# Shaping a minibinder against an ABC transporter ATP-binding protein

The target is an ABC transporter ATP-binding protein from Inconstantimicrobium porci, or possibly one domain of it. The site is a largely hydrophobic run of strands with neighboring helices and loops. The binder has 81 residues and meets it with two strands and two helices. All structures and changes in binding here come from computation, not experiment.

Target sequence: MEKIIRVNNLIFGGERGLYWRLSAEENMKYFGDLYRIPDEELKQRIPYLIDIVGLSGREKEKVENFSKGMKQRLQIARSLINKPEVLFLDEPTIGLDPVGARELRSIILKLKSIGTTVILTTHYMYEAYELCDRIALINKGEVIDVDTSRNLKIKYIGNGELFGLYNY

Starting binder: QDIVELFLKIFAEALKEAKKKAKKKGDDDAPNLYVPVVVLDEDDDGGKIVVIKFKKKKFSKIFSKIFKEAQEKFVKELEKR

The predicted pose of the binder on its target:
């Protein structure tokens, strides 16, 4: 049982951003040093995180030359440098084209597979279904049920609010 | 206590408070009752994905505020442990 839980968030424009005149690997080094991560660990961790977010081969390019999707992926890699147990993402695919959004969701799934808990917001129902198997329903400040989409449809058939836009 | 359950409880309370404020202003469209949160099955390494779906894009600013407030309370609650 962990007694120390590290938490990071990534919000659009909300906290210390990327240094655009620096490369991807220089940004990662700067934030790694800020968290006092030993150089021997950073040597391995930076390439690992850059690869996870699909930026291998672009480590030395200045961030100013990155697309919006590439900047978002680097921000995710940066947020992982200190090994947080929980990562908050506020509408992480907003403003990306469909290809970029799918790539970012693939990365989010990979974060789960390496032990990171990701808590995110979206207004797109298809993102919820692409990322997750079960849905929690919240009503009157309480979590009232947690189940698969199929089981919730069966339990709550005829309740328009609970069945959403297209899969209820 | 499961950390996902703790956050969802805090978020649900923040959402409830935001709805009370919206009702006092006569804004009945402020955050919907229905918020899908989806948890993937855990493997032995323990990672999860939690998605908080809100109904329409026009609620993005309100939900961002609620989400951030819940995060702050969540971190404070973890510091007590």
């Amino acid at each position: 049982m962990e007694k120390i839980i590290r938490v990071n968030n990534l919000i659009f424009g909300g906290e210390r951003g990327l240094y655009w005149r620096l490369s991807a690997e220089e940004n990662m080094k700067y934030f790694g040093d800020l968290y006092r991560i030993p150089d021997e660990e950073l040597k391995q961790r930076i390439p690992y995180l850059i690869d996870i977010v699909g930026l291998s081969g672009r480590e030395k390019e200045k961030v100013e030359n990155f697309s919006k999707g590439m900047k978002q992926r680097l921000q995710i890699a940066r947020s992982l440098i200190n090994k947080p147990e929980v990562l908050f993402l506020d509408e992480p695919t907003i403003g990306l084209d469909p290809v970029g959004a799918r790539e970012l969701r693939s990365i989010i799934l990979k974060l789960k597979s390496i032990g990171t808990t990701v808590i995110l917001t979206t207004h797109y129902m298809y993102e919820a279904y692409e990322l997750c198997d079960r849905i929690a329903l919240i009503n009157k400040g309480e979590v009232i049920d947690v189940d698969t989409s199929r089981n919730l449809k069966i339990k709550y058939i005829g309740n328009g609010e609970l069945f959403g836009l297209y899969n209820y | 206590q499961d950390i996902v359950e703790l956050f969802l409880k805090i978020f649900a309370e923040a959402l409830k408070e935001a709805k009370k404020k919206a009702k006092k202003k006569g804004d009945d469209d402020a955050p919907n009752l229905y918020v899908p949160v989806v948890v993937l099955d855990e493997d032995d390494d323990g990672g999860k994905i939690v998605v908080i779906k809100f109904k329409k894009k026009k609620f993005s600013k309100i939900f961002s505020k609620i989400f951030k407030e819940a995060q702050e309370k969540f971190v404070k609650e973890l510091e007590k442990r």

## The binder's second helix and its strands

What happens with L40P in the first strand and F67H in the second helix? The variant scores below the starting design. Position 40 hardly meets the target either way. F67 lies against target F88, D90, I119, L120 and T121, whereas histidine keeps F88 and T121 and hydrogen-bonds to D90. Lost hydrophobic contact may be the cost, though proline also suits strands poorly.

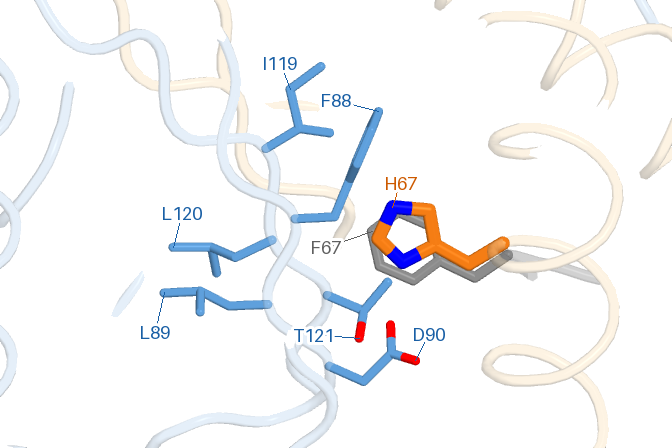
F67H beside target F88, D90 and I119 to T121, with the old side chain gray, the new one orange and target residues blue. In every panel, a dashed line is a polar contact in that particular model; the description keeps to bonds found in a majority of the models.

How does E13D in the first helix fare with F54E in the second strand? The pair is less likely to bind, by the model. Neither residue at 13 holds a target contact. F54 rests against target E91 and T121 to H123; glutamate loses T121 and brings negative charge near D90 and E91, making repulsion a plausible cause.

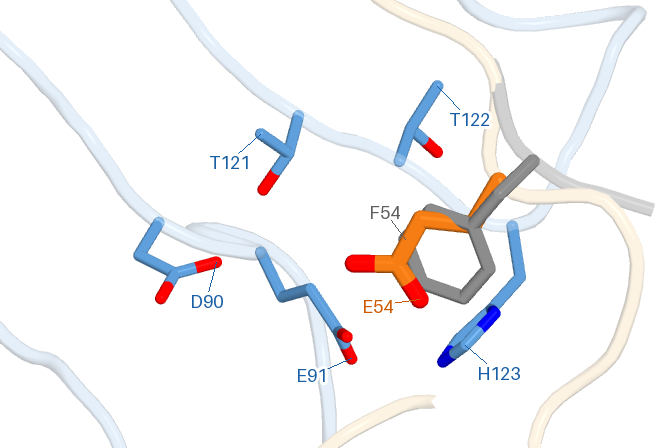
F54E near target D90, E91 and T121 to H123.

What about F54Y alone? It scores level with the starting design. Tyrosine retains most of the ring's contacts and hydrogen-bonds to target E91, but it loses T121, and binder S60 loses its own bond to E91. These changes may cancel.

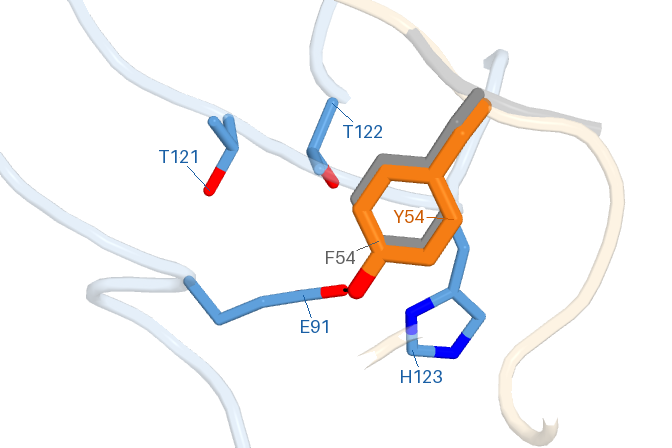
F54Y with target E91 and T121 to H123.

Does V37I, in the first strand, change anything? The score is much the same. Valine sits against target A136, while the larger isoleucine meets M125, I135, L165 and Y166 instead, apparently an even trade of hydrophobic partners.

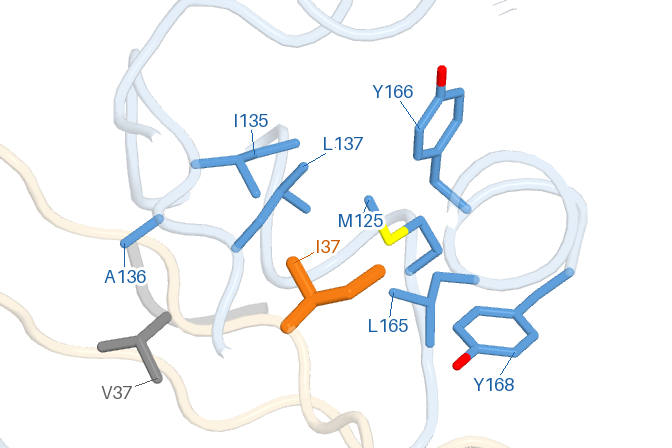
V37I among target M125, I135, A136, L165 and Y166, with the old binder overlaid on the new pose.

How do D45F, in the loop between the strands, and S64P, in the second helix, perform? Together they score far below the starting design. Position 45 only grazes the target before and after. Proline removes S64's hydrogen bond to target D90, and the S60 bond to E91 also disappears. Proline probably distorts the helix, although neither edit is tested alone.

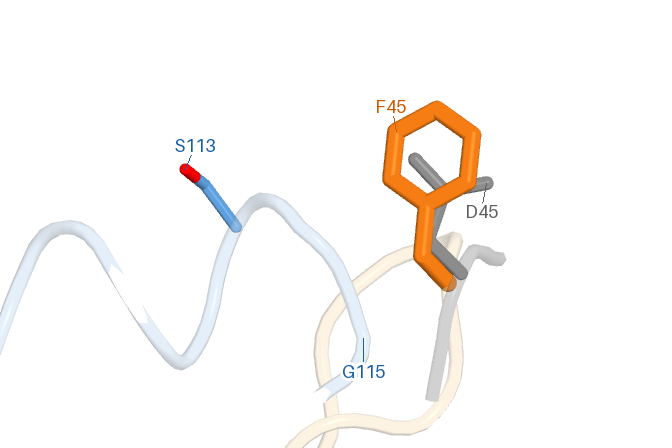
D45F near target S113 and G115.

Where does F54H leave the design? It is about as likely to bind as before, by the model. Histidine keeps the backbone bond to target T122 and the contact with H123, and hydrogen-bonds to E91. Position 54 seems to accept various uncharged rings.

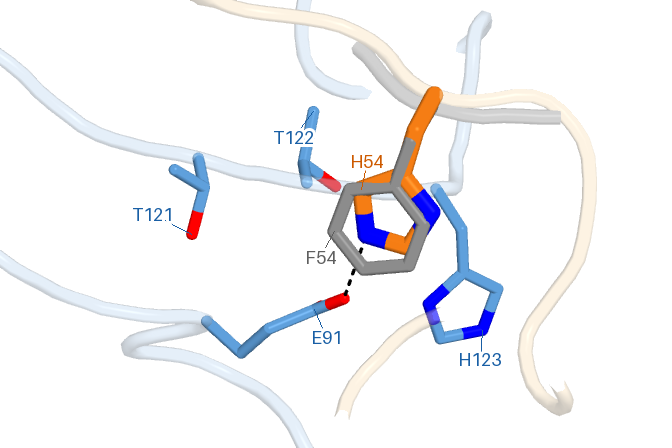
F54H alongside target E91 and T121 to H123.

## The binder's first helix, first strand and loops

What follows from F7T in the first helix with L40I? The variant is far inferior by the score. F7 covers target F88 and I119, but the small, polar threonine reaches only I119. Position 40, previously in slight contact, gains a backbone bond to R134. Losing aromatic cover over F88 is the likelier explanation.

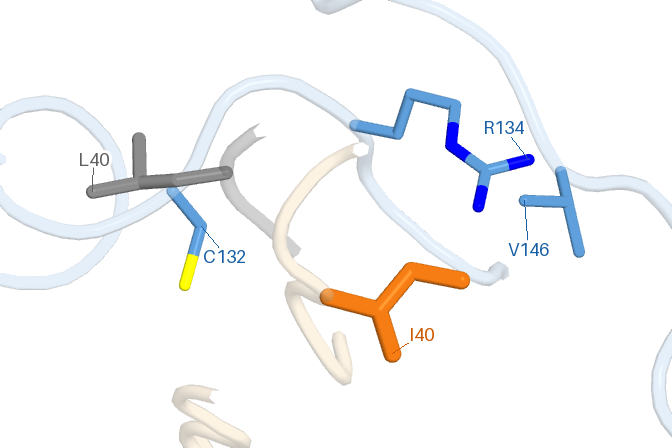
L40I near target C132, R134 and V146, with the old binder overlaid on the new pose.

How does the loop edit L33Q do alongside V38S in the first strand? The score hardly moves, so the starting design remains the best design so far. Position 33 swaps a glancing contact with target I138 for a hydrogen bond to N139. Serine at 38 keeps valine's contact with C132 and adds A128, without any net predicted gain.

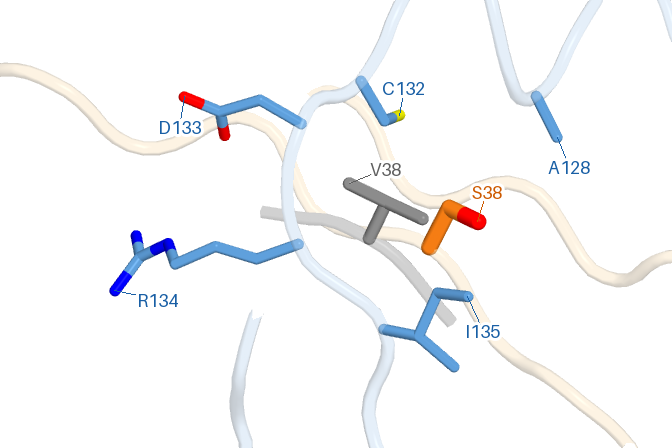
V38S beside target A128 and C132 to I135.

What does P36R do in the first strand? It scores above the starting design and becomes the best design so far, so later variants carry it. Proline just brushes target I135 and A136, and arginine makes no lasting contact, so these contacts do not explain the gain. The binder's pose shifts; perhaps removing proline lets the strand settle more favorably.

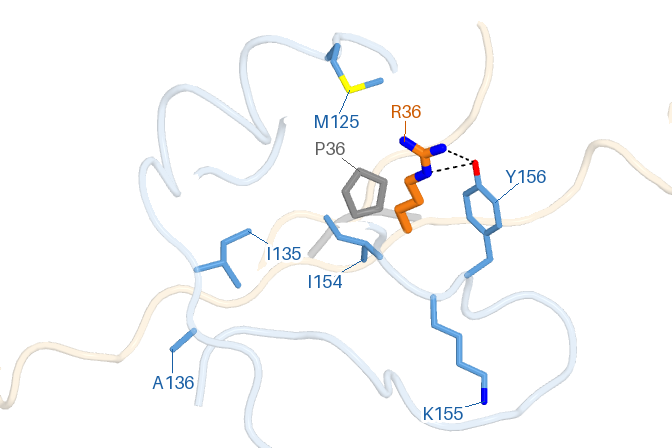
P36R with target M125, I135, A136 and I154 to Y156.

What comes of L15V in the first helix and D45H in the loop? The variant roughly ties with the P36R design and is not kept. Neither original residue has a stable target contact in this pose, and the replacements only skim Y168 and G115, respectively.

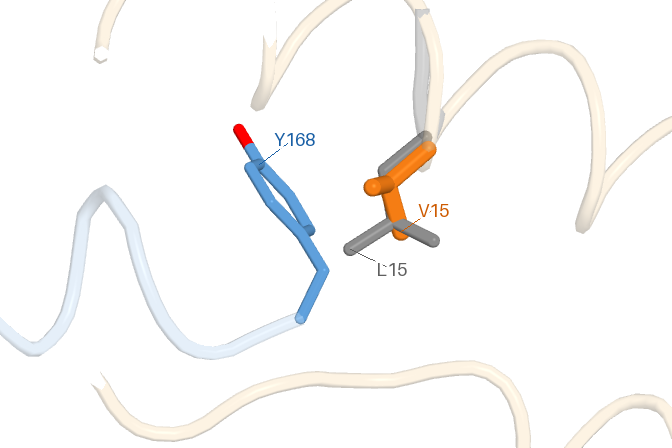
L15V near target Y168, with the old binder overlaid on the new pose.

How about V39S in the first strand with F74G in the second helix? This pair is much less likely to bind, by the model. Position 39 exchanges contact with target Y166 for a backbone bond to R134. Glycine abandons F74's contact with F88 and may loosen the helix. The pose shifts, and either edit could contribute.

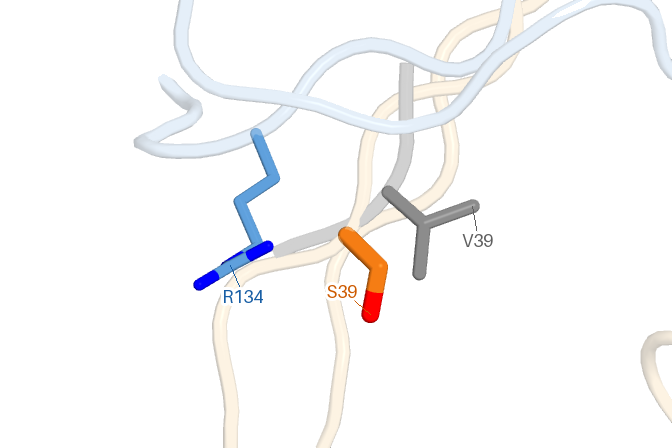
V39S beside target R134, with the old binder overlaid on the new pose.

And V4L in the first helix with V39A? They score below the best design so far. Leucine reaches target I119, where valine only grazed T117, but alanine at 39 loses Y166. The pose moves, and binder K48 loses a hydrogen bond to T117. Both variants that shrink V39 fall back, suggesting that valine helps, though each includes another edit.

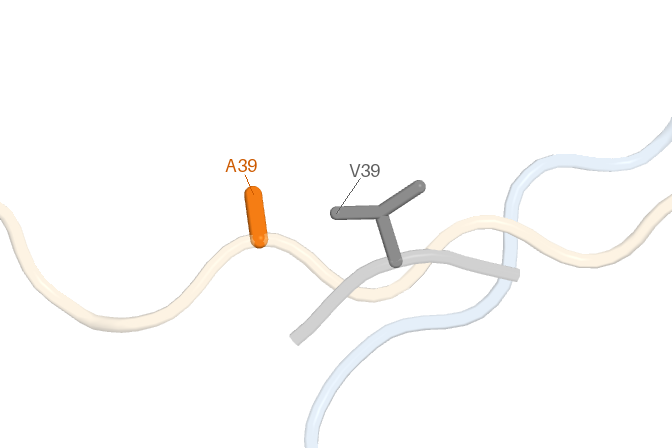
V39A, with the old binder overlaid on the new pose and no target residue close enough to draw.

## The binder's paired strands and the helix beside them

What is the effect of I52A in the second strand? This single edit is far inferior by the score. I52 forms backbone bonds with target L120 and T122 and touches T121; alanine loses the L120 bond. The pose shifts, and binder I49 leaves target L109 and K112. Isoleucine's branched side chain favors strands and probably holds this pairing in place.

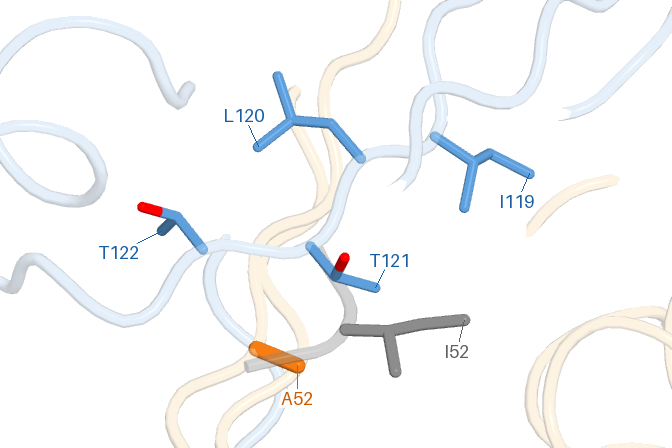
I52A along target I119 to T122.

How do V38F and K53W, one in each strand, compare? The variant is superior by the score and becomes the best design so far. V38 meets only target C132, while phenylalanine also reaches M125, A128, Y129 and I135. Tryptophan keeps lysine's contacts with T122, H123 and M125, adds Y124 and hydrogen-bonds to the H123 backbone. The pose shifts too. The larger rings plausibly bury more hydrophobic surface, but their contributions cannot be separated.

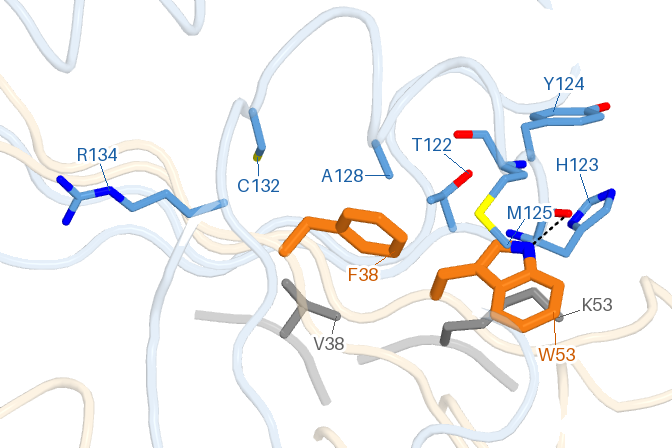
V38F and K53W among target T122 to M125, A128, C132 and R134.

What does F74I do in the second helix? It scores about the same as the best design so far and is not kept. Phenylalanine leans on target V7 and F88, whereas isoleucine only brushes F88. New contacts from binder I3 to target V86 and binder F67 to target L89 may compensate.

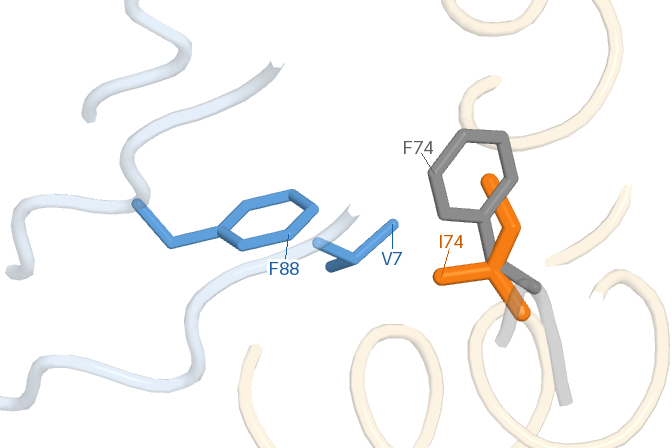
F74I near target V7 and F88.

## The interface as a whole

The best design overall carries P36R, V38F and K53W. It scores far above the start, and its interface is predicted with confidence.

Its sequence: QDIVELFLKIFAEALKEAKKKAKKKGDDDAPNLYVRVFVLDEDDDGGKIVVIWFKKKKFSKIFSKIFKEAQEKFVKELEKR

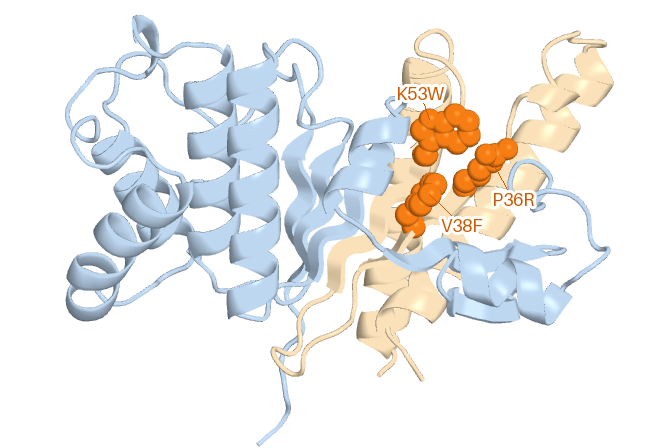
The final complex, with the target pale blue, the binder pale orange and side chains that differ from the start as orange spheres.

What does this target want from a binder? The predictions favor backbone pairing on two fronts: binder K48 to F54 along target V118 to T122, and binder V37 and V39 along target D133 to A136. They favor branched hydrophobic residues at 52 and probably 39, with I49 and V51 against the target's helices. Large aromatics at 38 and 53 do well as a pair, and arginine is preferred to proline at 36.

Around target F88 and I119, the model appears to favor phenylalanine at binder 7 and 67, while 74 accepts phenylalanine or isoleucine. Near acidic D90 and E91, it accommodates an uncharged ring at 54 and hydrogen-bonding serines at 60 and 64.

The clearest edit to avoid is I52A. On the less certain evidence of paired edits, the predictions also disfavor negative charge at 54, small residues at 7 or 39, proline at 40 or 64, and glycine at 74.